Antibody Fv designs against the RelE toxin of Stackebrandtia albiflava

The target is RelE, the mRNA-degrading endonuclease of the RelBE toxin-antitoxin system.

Target sequence: MVRFAVRFTGSAARTRDDLPGPARRALDDLVERLASDPFLGGAPAEAAAEHSATFGRGGVLEYAVHTRLTTVSVIRIVYMG

Starting Fv, numbered sequentially along each chain: VH: QVQLVQSGAEVKKPGSSVKVSCKASGGSFSNYIYSWVRQAPGQGLEWMGWILLILDQINYAQKFQGRVIITADESSNTAYMELNSLKSEDTAVYYCAKGGKFSWDPGEGLYDQGMNIWGQGTMVTVSS VL: DIVLTQTPLSLPVSLGDQASISCRSSQSLLDSDGDTYLHWYLQKPGQSPKLLIYKVSNRASGVPDRFSGSGSGTDFTLKISRVEAEDLGVYFCSQDLHLPSITFGAGTKLELK

Predicted structure:
Amino acid sequence: MVRFAVRFTGSAARTRDDLPGPARRALDDLVERLASDPFLGGAPAEAAAEHSATFGRGGVLEYAVHTRLTTVSVIRIVYMG
Amino acid sequence: QVQLVQSGAEVKKPGSSVKVSCKASGGSFSNYIYSWVRQAPGQGLEWMGWILLILDQINYAQKFQGRVIITADESSNTAYMELNSLKSEDTAVYYCAKGGKFSWDPGEGLYDQGMNIWGQGTMVTVSS
Amino acid sequence: DIVLTQTPLSLPVSLGDQASISCRSSQSLLDSDGDTYLHWYLQKPGQSPKLLIYKVSNRASGVPDRFSGSGSGTDFTLKISRVEAEDLGVYFCSQDLHLPSITFGAGTKLELK
């Protein structure tokens, strides 16, 4: 099984770094799941297609899967507290 | 016009290290893959690794894992390859090559047309 | 790692000949995006490699139309319709289907008889 690197854009990284402790821990758990399975048990989508997943209470992670790079890139984090 | 200009030839002793630079001119830097490929005298091409700075992603060929360090400096548009614990078998020409453009745009991701720009090569000779 | 096997390793020609070089991959190079990630490079004596053909059949900028690439899956061919002196050198196929593991064929030396 191939482990994916999970990378954050500048703006997504800033949002991640500003999350409250509980939300950050929930995000970290989601990141670990994505590294192990970027499709989270679903059928693979097109490479570079946009995906979303929820974390914690009110968090949404928007990301792309680049299978040829073995990388998940996080495009945006939305957190509504 | 895009060019890759590498640092000059080096003569090294076994056990030492070498750091080769590759300066890119023209166009953007951080969103392209920069690869390092070497060629021993009379031999074929051997991929060593690459860096894609915009994703802070570095990958090494298994053969070189633990001995090679690839870095880049966006402010100077320069990629670097450092090879440690040199042996005579590391005598080769070391090339940097540019290819694979990354885009955040939906539906694009990686635009790959091979390694379309190559540096002039850097001869590294390892001898006692 | 994906192994690329080139044949022949040496190809003696006369100027004006057709030339044909084969590259066989240990695995399919077709990606789920519909593209096949097999490339050809030419290294002329004393020079850096230069991209010739990307993704099987697409000529790189400035490459004459006497060069053509074909193939699918695991079997690929580079053809030169009329060899000129400037075509002499070593031809490498390469794959980057999985970018963390780029590989090259051993090369085919195109040389005068």

All structures and outcomes described here are model predictions, not experimental measurements.

Round 1. Light Y37R is predicted to weaken binding relative to the starting design, which is the initial reference. The tyrosine, in CDR-L1, lies against target R68, and with arginine in its place the model cannot position the Fv reliably. Losing the ring and putting a positive charge beside another could both contribute. The reference keeps Y37.

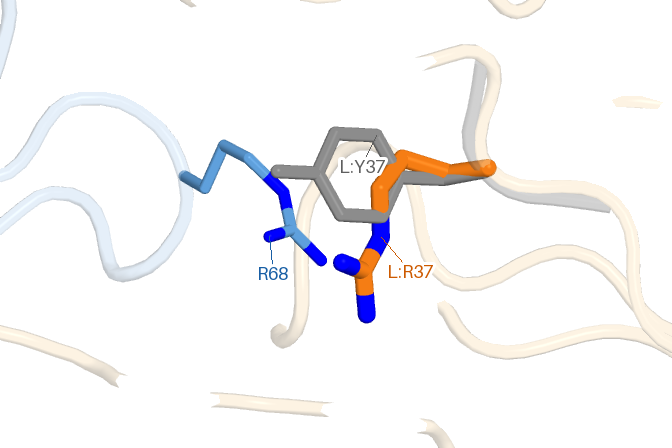
Light Y37R, laid onto the earlier design's pose beside target R68, with the old side chain gray, the new one orange and the target blue. Each close-up shows one of several predicted models, with close polar atoms joined by dashes; the text counts only contacts that most of the models share.

Round 2. Light Y37D is also disfavored by the calculation. Aspartate might seem a natural partner for target R68, but the predicted pose is again uncertain. Since both charges fare poorly, the likelier common cause is the missing ring, whose flat face suits an arginine side chain. The replacement is dropped.

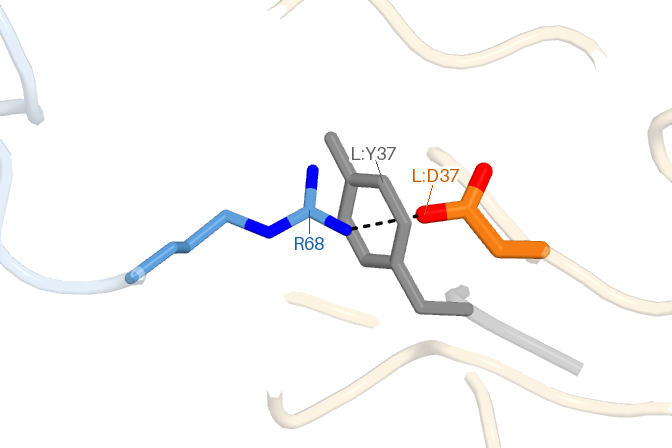
Light Y37D beside target R68.

Round 3. Heavy L110I is predicted to be neutral. Leucine and isoleucine at this CDR-H3 position both rest against target L69, so this hydrophobic contact appears to tolerate a shift in branching. The reference retains L110.

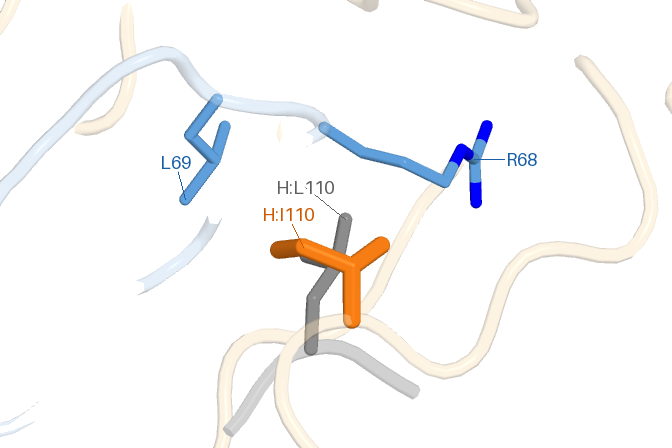
Heavy L110I with target R68 and L69.

Round 4. With light L99M, the Fv is predicted to bind more tightly. Before and after, this CDR-L3 residue forms a main-chain hydrogen bond with the backbone of target R68 and nestles against R68 and L69. Its contacts therefore do not explain the gain, though the flexible, unbranched methionine may fit the two side chains more comfortably. This variant becomes the reference.

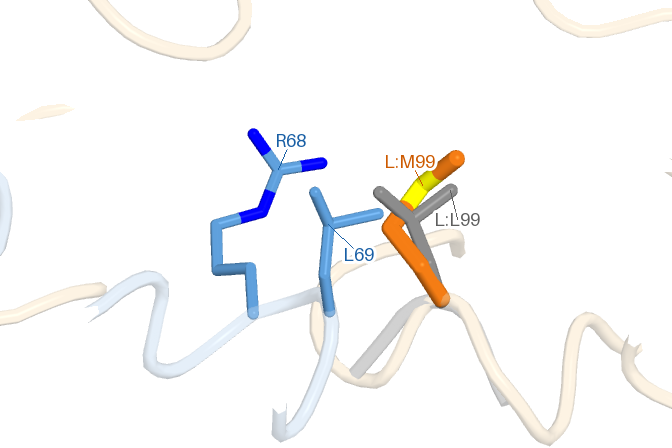
Light L99M with target R68 and L69.

Round 5. Light M99R is predicted to destabilize the complex severely. Methionine offers a nonpolar surface to target R68 and L69, whereas the arginine variant has no dependable pose. A positive charge is plausibly unwelcome between a basic residue and a hydrophobic one. M99 stays.

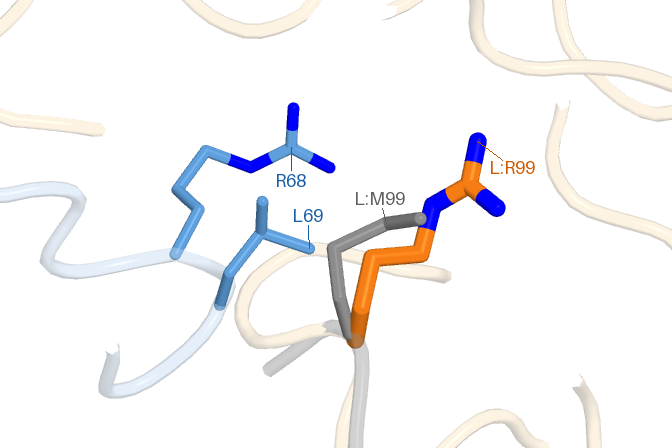
Light M99R with target R68 and L69.

Round 6. The calculation disfavors light Y37I. In the current reference, the tyrosine hydrogen-bonds to target R68 as well as lying against it. Isoleucine is hydrophobic but has neither ring nor hydroxyl, and the model no longer settles on a binding mode. Nonpolar character alone seems insufficient, and Y37 is retained.

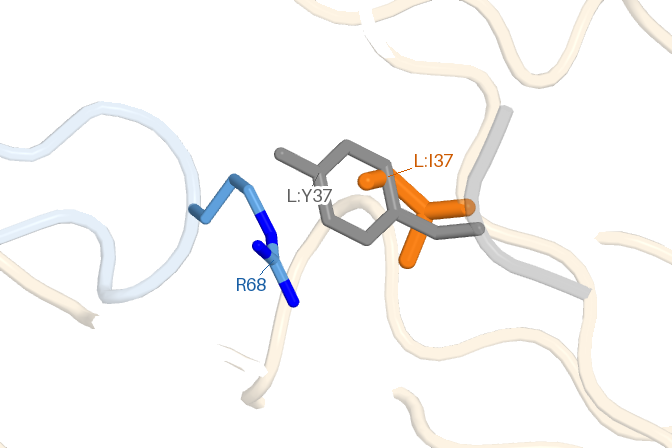
Light Y37I beside target R68.

Round 7. Heavy E108I is predicted to be beneficial. The CDR-H3 glutamate has no persistent contact with the target, while isoleucine just grazes target A48. Elsewhere, heavy W104 gains contact with target F8, and heavy G107 loses a backbone hydrogen bond with A48. The benefit may come from a small adjustment of the loop, or from removing a negative charge near the target's acidic stretch around E46 and E50. I108 is carried into the reference.

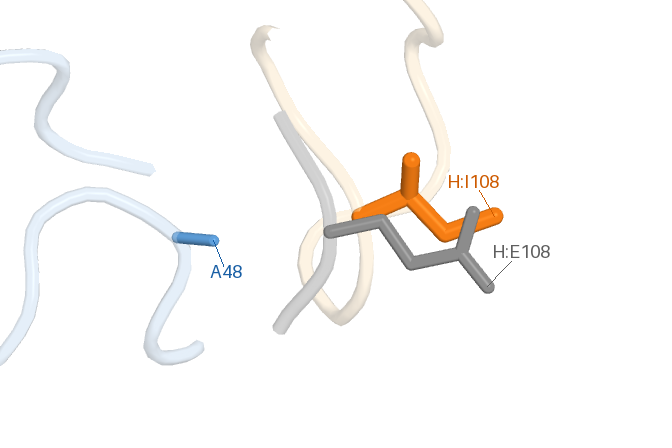
Heavy E108I near target A48.

Round 8. Light L97I is predicted to bind more weakly. Both residues hydrogen-bond to target R68 through their backbone, so the contacts give no reason for the decline. Branching at the beta carbon may suit this part of CDR-L3 poorly. Leucine remains.

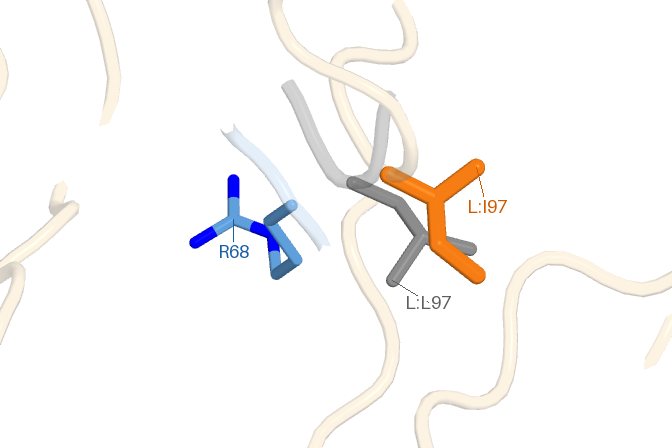
Light L97I beside target R68.

Round 9. Heavy W104F is predicted to be deleterious. The CDR-H3 tryptophan spans target F8, T9 and S73, but phenylalanine holds on to S73 alone. The larger indole appears necessary to bridge these neighboring segments of the target, so the reference keeps W104.

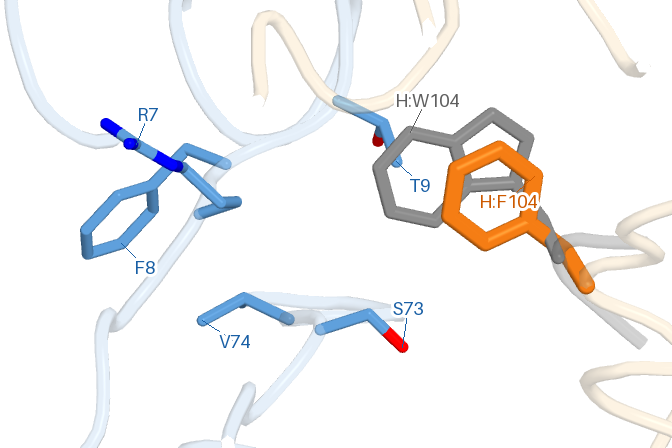
Heavy W104F with target R7, F8, T9, S73 and V74.

Round 10. Light M99L, which restores the starting residue, is strongly disfavored by the calculation. Leucine preserves the backbone hydrogen bond with target R68 and the packing against R68 and L69, and heavy L52 even gains contact with L69. The contacts do not account for the penalty, but it agrees with round 4 in preferring methionine, now with heavy I108 present. M99 is kept.

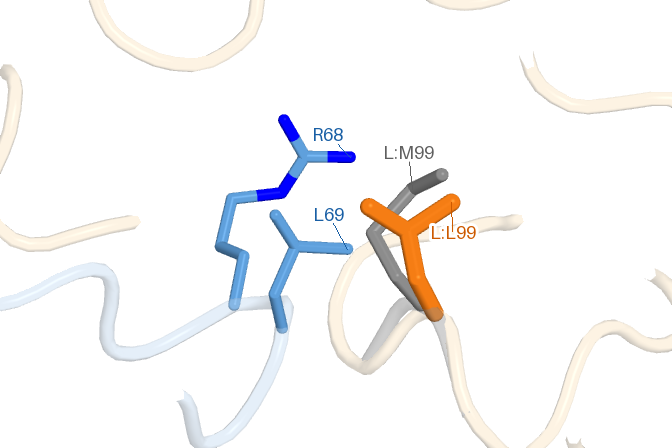
Light M99L with target R68 and L69.

Round 11. Light L97K leaves predicted binding essentially unchanged. The backbone hydrogen bond to target R68 gives way to a glancing contact, at no evident cost. Tolerance of lysine here, against the penalty for arginine at light 99, suggests that this side chain is less closely engaged with the target. The reference is unchanged.

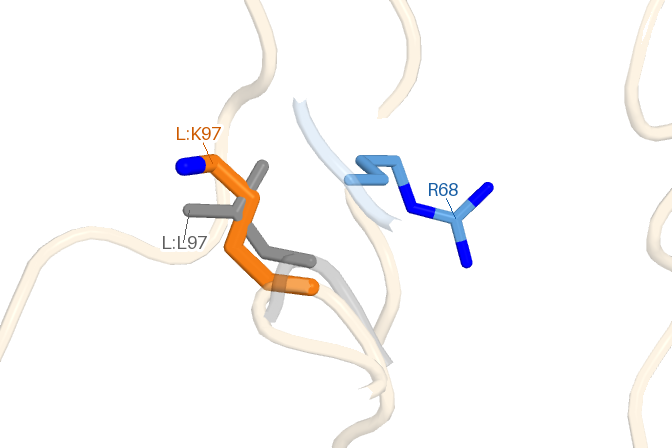
Light L97K beside target R68.

Round 12. Heavy Y111K is predicted to strengthen binding. Neither tyrosine nor lysine at this CDR-H3 position makes a lasting contact with the target, so any effect is presumably indirect. Lysine might alter the shape or charge balance of this acidic loop, where it sits between heavy L110 and D112, which meet target L69 and R68 respectively. The variant becomes the reference.

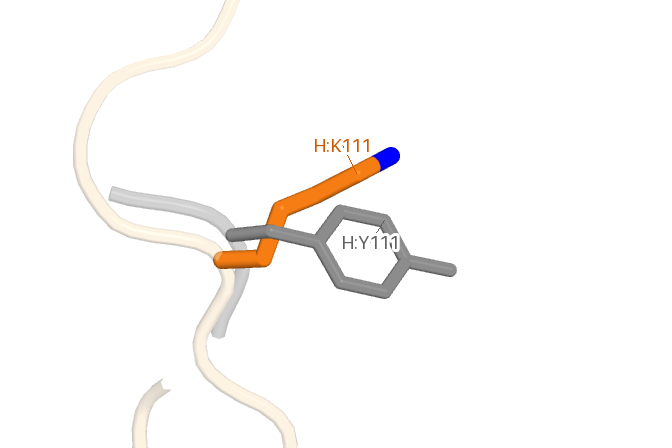
Heavy Y111K, with no target residue close enough to be drawn.

Round 13. Light D33I is predicted to weaken binding sharply. The CDR-L1 aspartate only brushes target E46, yet its replacement leaves the placement of the Fv in doubt. So faint a contact does not explain the loss. Aspartate may instead support the turn of the loop that carries light D31 and Y37 to target R68. D33 is retained.

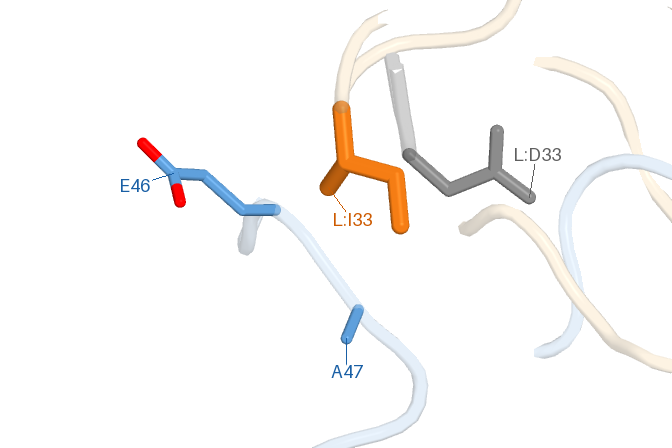
Light D33I, laid onto the earlier design's pose near target E46 and A47.

Round 14. For light Y37Q, the prediction is a much less stable complex. Glutamine could in principle hydrogen-bond to target R68 as the tyrosine does, but the variant yields no trustworthy pose. A polar group apparently cannot stand in for the ring and hydroxyl together. Tyrosine stays.

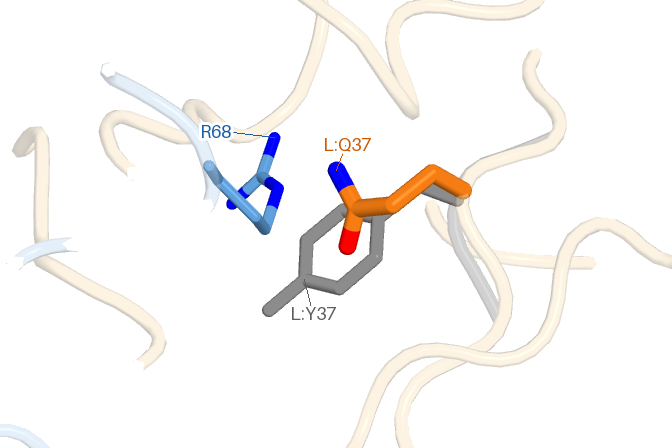
Light Y37Q, laid onto the earlier design's pose beside target R68.

Round 15. Light S32N is neither favored nor disfavored by the calculation. The CDR-L1 serine skims target A45 and E46, and asparagine skims P44 and E46. Either small polar residue seems adequate at this edge of the interface, and the reference keeps serine.

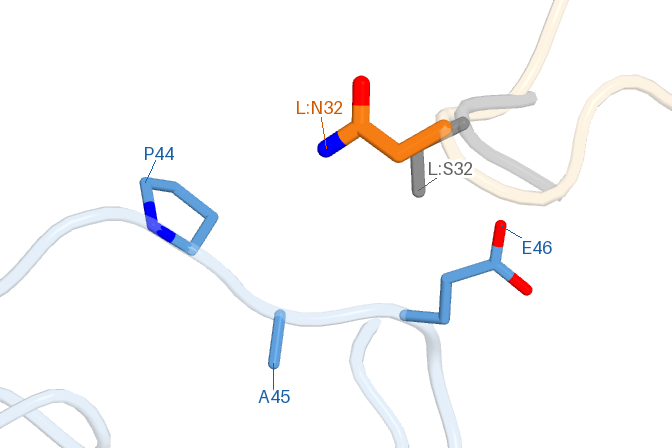
Light S32N near target P44, A45 and E46.

Round 16. Light Y37D, now made in the current reference, is predicted to be highly deleterious. It removes the tyrosine that packs against and hydrogen-bonds to target R68, and the pose is uncertain, as in round 2. The replacements adopted since then evidently do not compensate for this loss. Y37 remains.

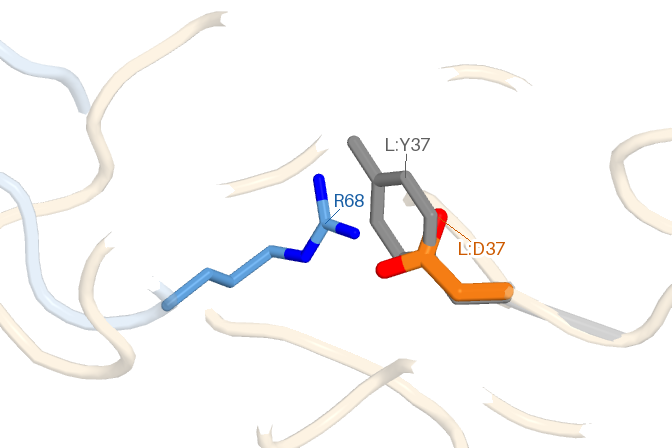
Light Y37D, laid onto the earlier design's pose beside target R68.

Round 17. Light P100L makes no appreciable difference to predicted binding. Both proline and leucine at this CDR-L3 position lightly touch target R68, L69 and T70. Neighboring light M99 loses its backbone hydrogen bond with R68, which suggests that this bond is dispensable or that its loss is offset. Proline is kept.

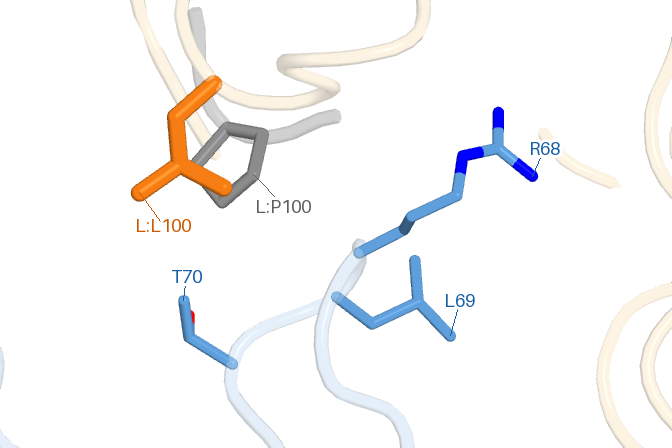
Light P100L with target R68, L69 and T70.

Round 18. Light L97F is predicted to be neutral. Like lysine, phenylalanine trades the backbone hydrogen bond to target R68 for a marginal contact. Isoleucine keeps that bond and is disfavored, so the bond does not track the outcomes. Beta branching, which only isoleucine has among these residues, remains a plausible explanation. The reference keeps L97.

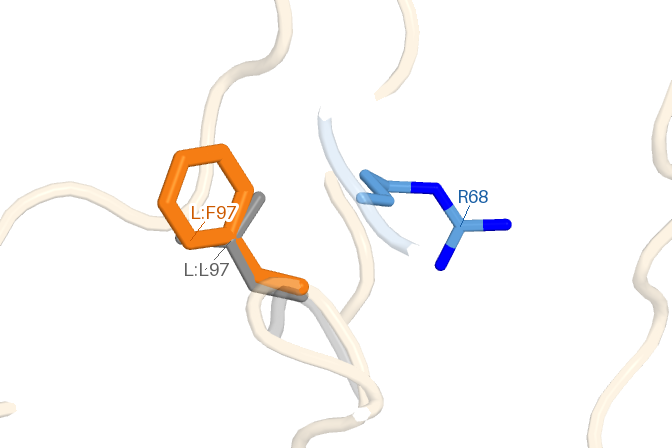
Light L97F beside target R68.

The best design overall is the reference established in round 12, carrying light L99M, heavy E108I and heavy Y111K. It is predicted to bind much more tightly than the starting Fv, although confidence in its modelled interface is only moderate.

Final sequence: VH: QVQLVQSGAEVKKPGSSVKVSCKASGGSFSNYIYSWVRQAPGQGLEWMGWILLILDQINYAQKFQGRVIITADESSNTAYMELNSLKSEDTAVYYCAKGGKFSWDPGIGLKDQGMNIWGQGTMVTVSS VL: DIVLTQTPLSLPVSLGDQASISCRSSQSLLDSDGDTYLHWYLQKPGQSPKLLIYKVSNRASGVPDRFSGSGSGTDFTLKISRVEAEDLGVYFCSQDLHMPSITFGAGTKLELK

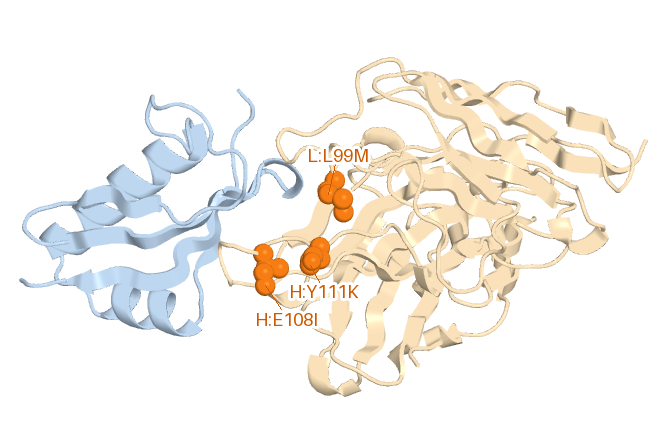
The final complex, with the target pale blue, the Fv pale orange and the side chains that differ from the start as orange spheres.

The predictions favor a binder built around target R68 and L69, on a short helical turn. R68 is met by salt bridges from heavy D112 and light D96, packing from light D31, and the ring and hydroxyl of light Y37. Tyrosine is preferred at light 37 over every alternative tried, whether basic, acidic, aliphatic or polar. L69 calls for hydrophobic neighbors, supplied by heavy W50, F102 and L110 and light M99. Methionine is favored at light 99, while heavy 110 accepts leucine or isoleucine.

On the adjoining target surface, the calculation favors a large aromatic residue, heavy W104, across F8, T9 and S73. The backbones of heavy L55 and D56 hydrogen-bond to target R7, and heavy Q57 to T71 and the L69 backbone. These positions, like the salt bridges, were not varied, so their importance is inferred from the model alone. Isoleucine at heavy 108 and lysine at heavy 111 are favored despite little or no direct contact.

The replacements to avoid, by these predictions, are loss of light Y37, leucine or arginine at light 99, phenylalanine at heavy 104, and isoleucine at light 33 or 97. There is apparent room for asparagine at light 32, lysine or phenylalanine at light 97, and leucine at light 100, but none of these is predicted to improve binding.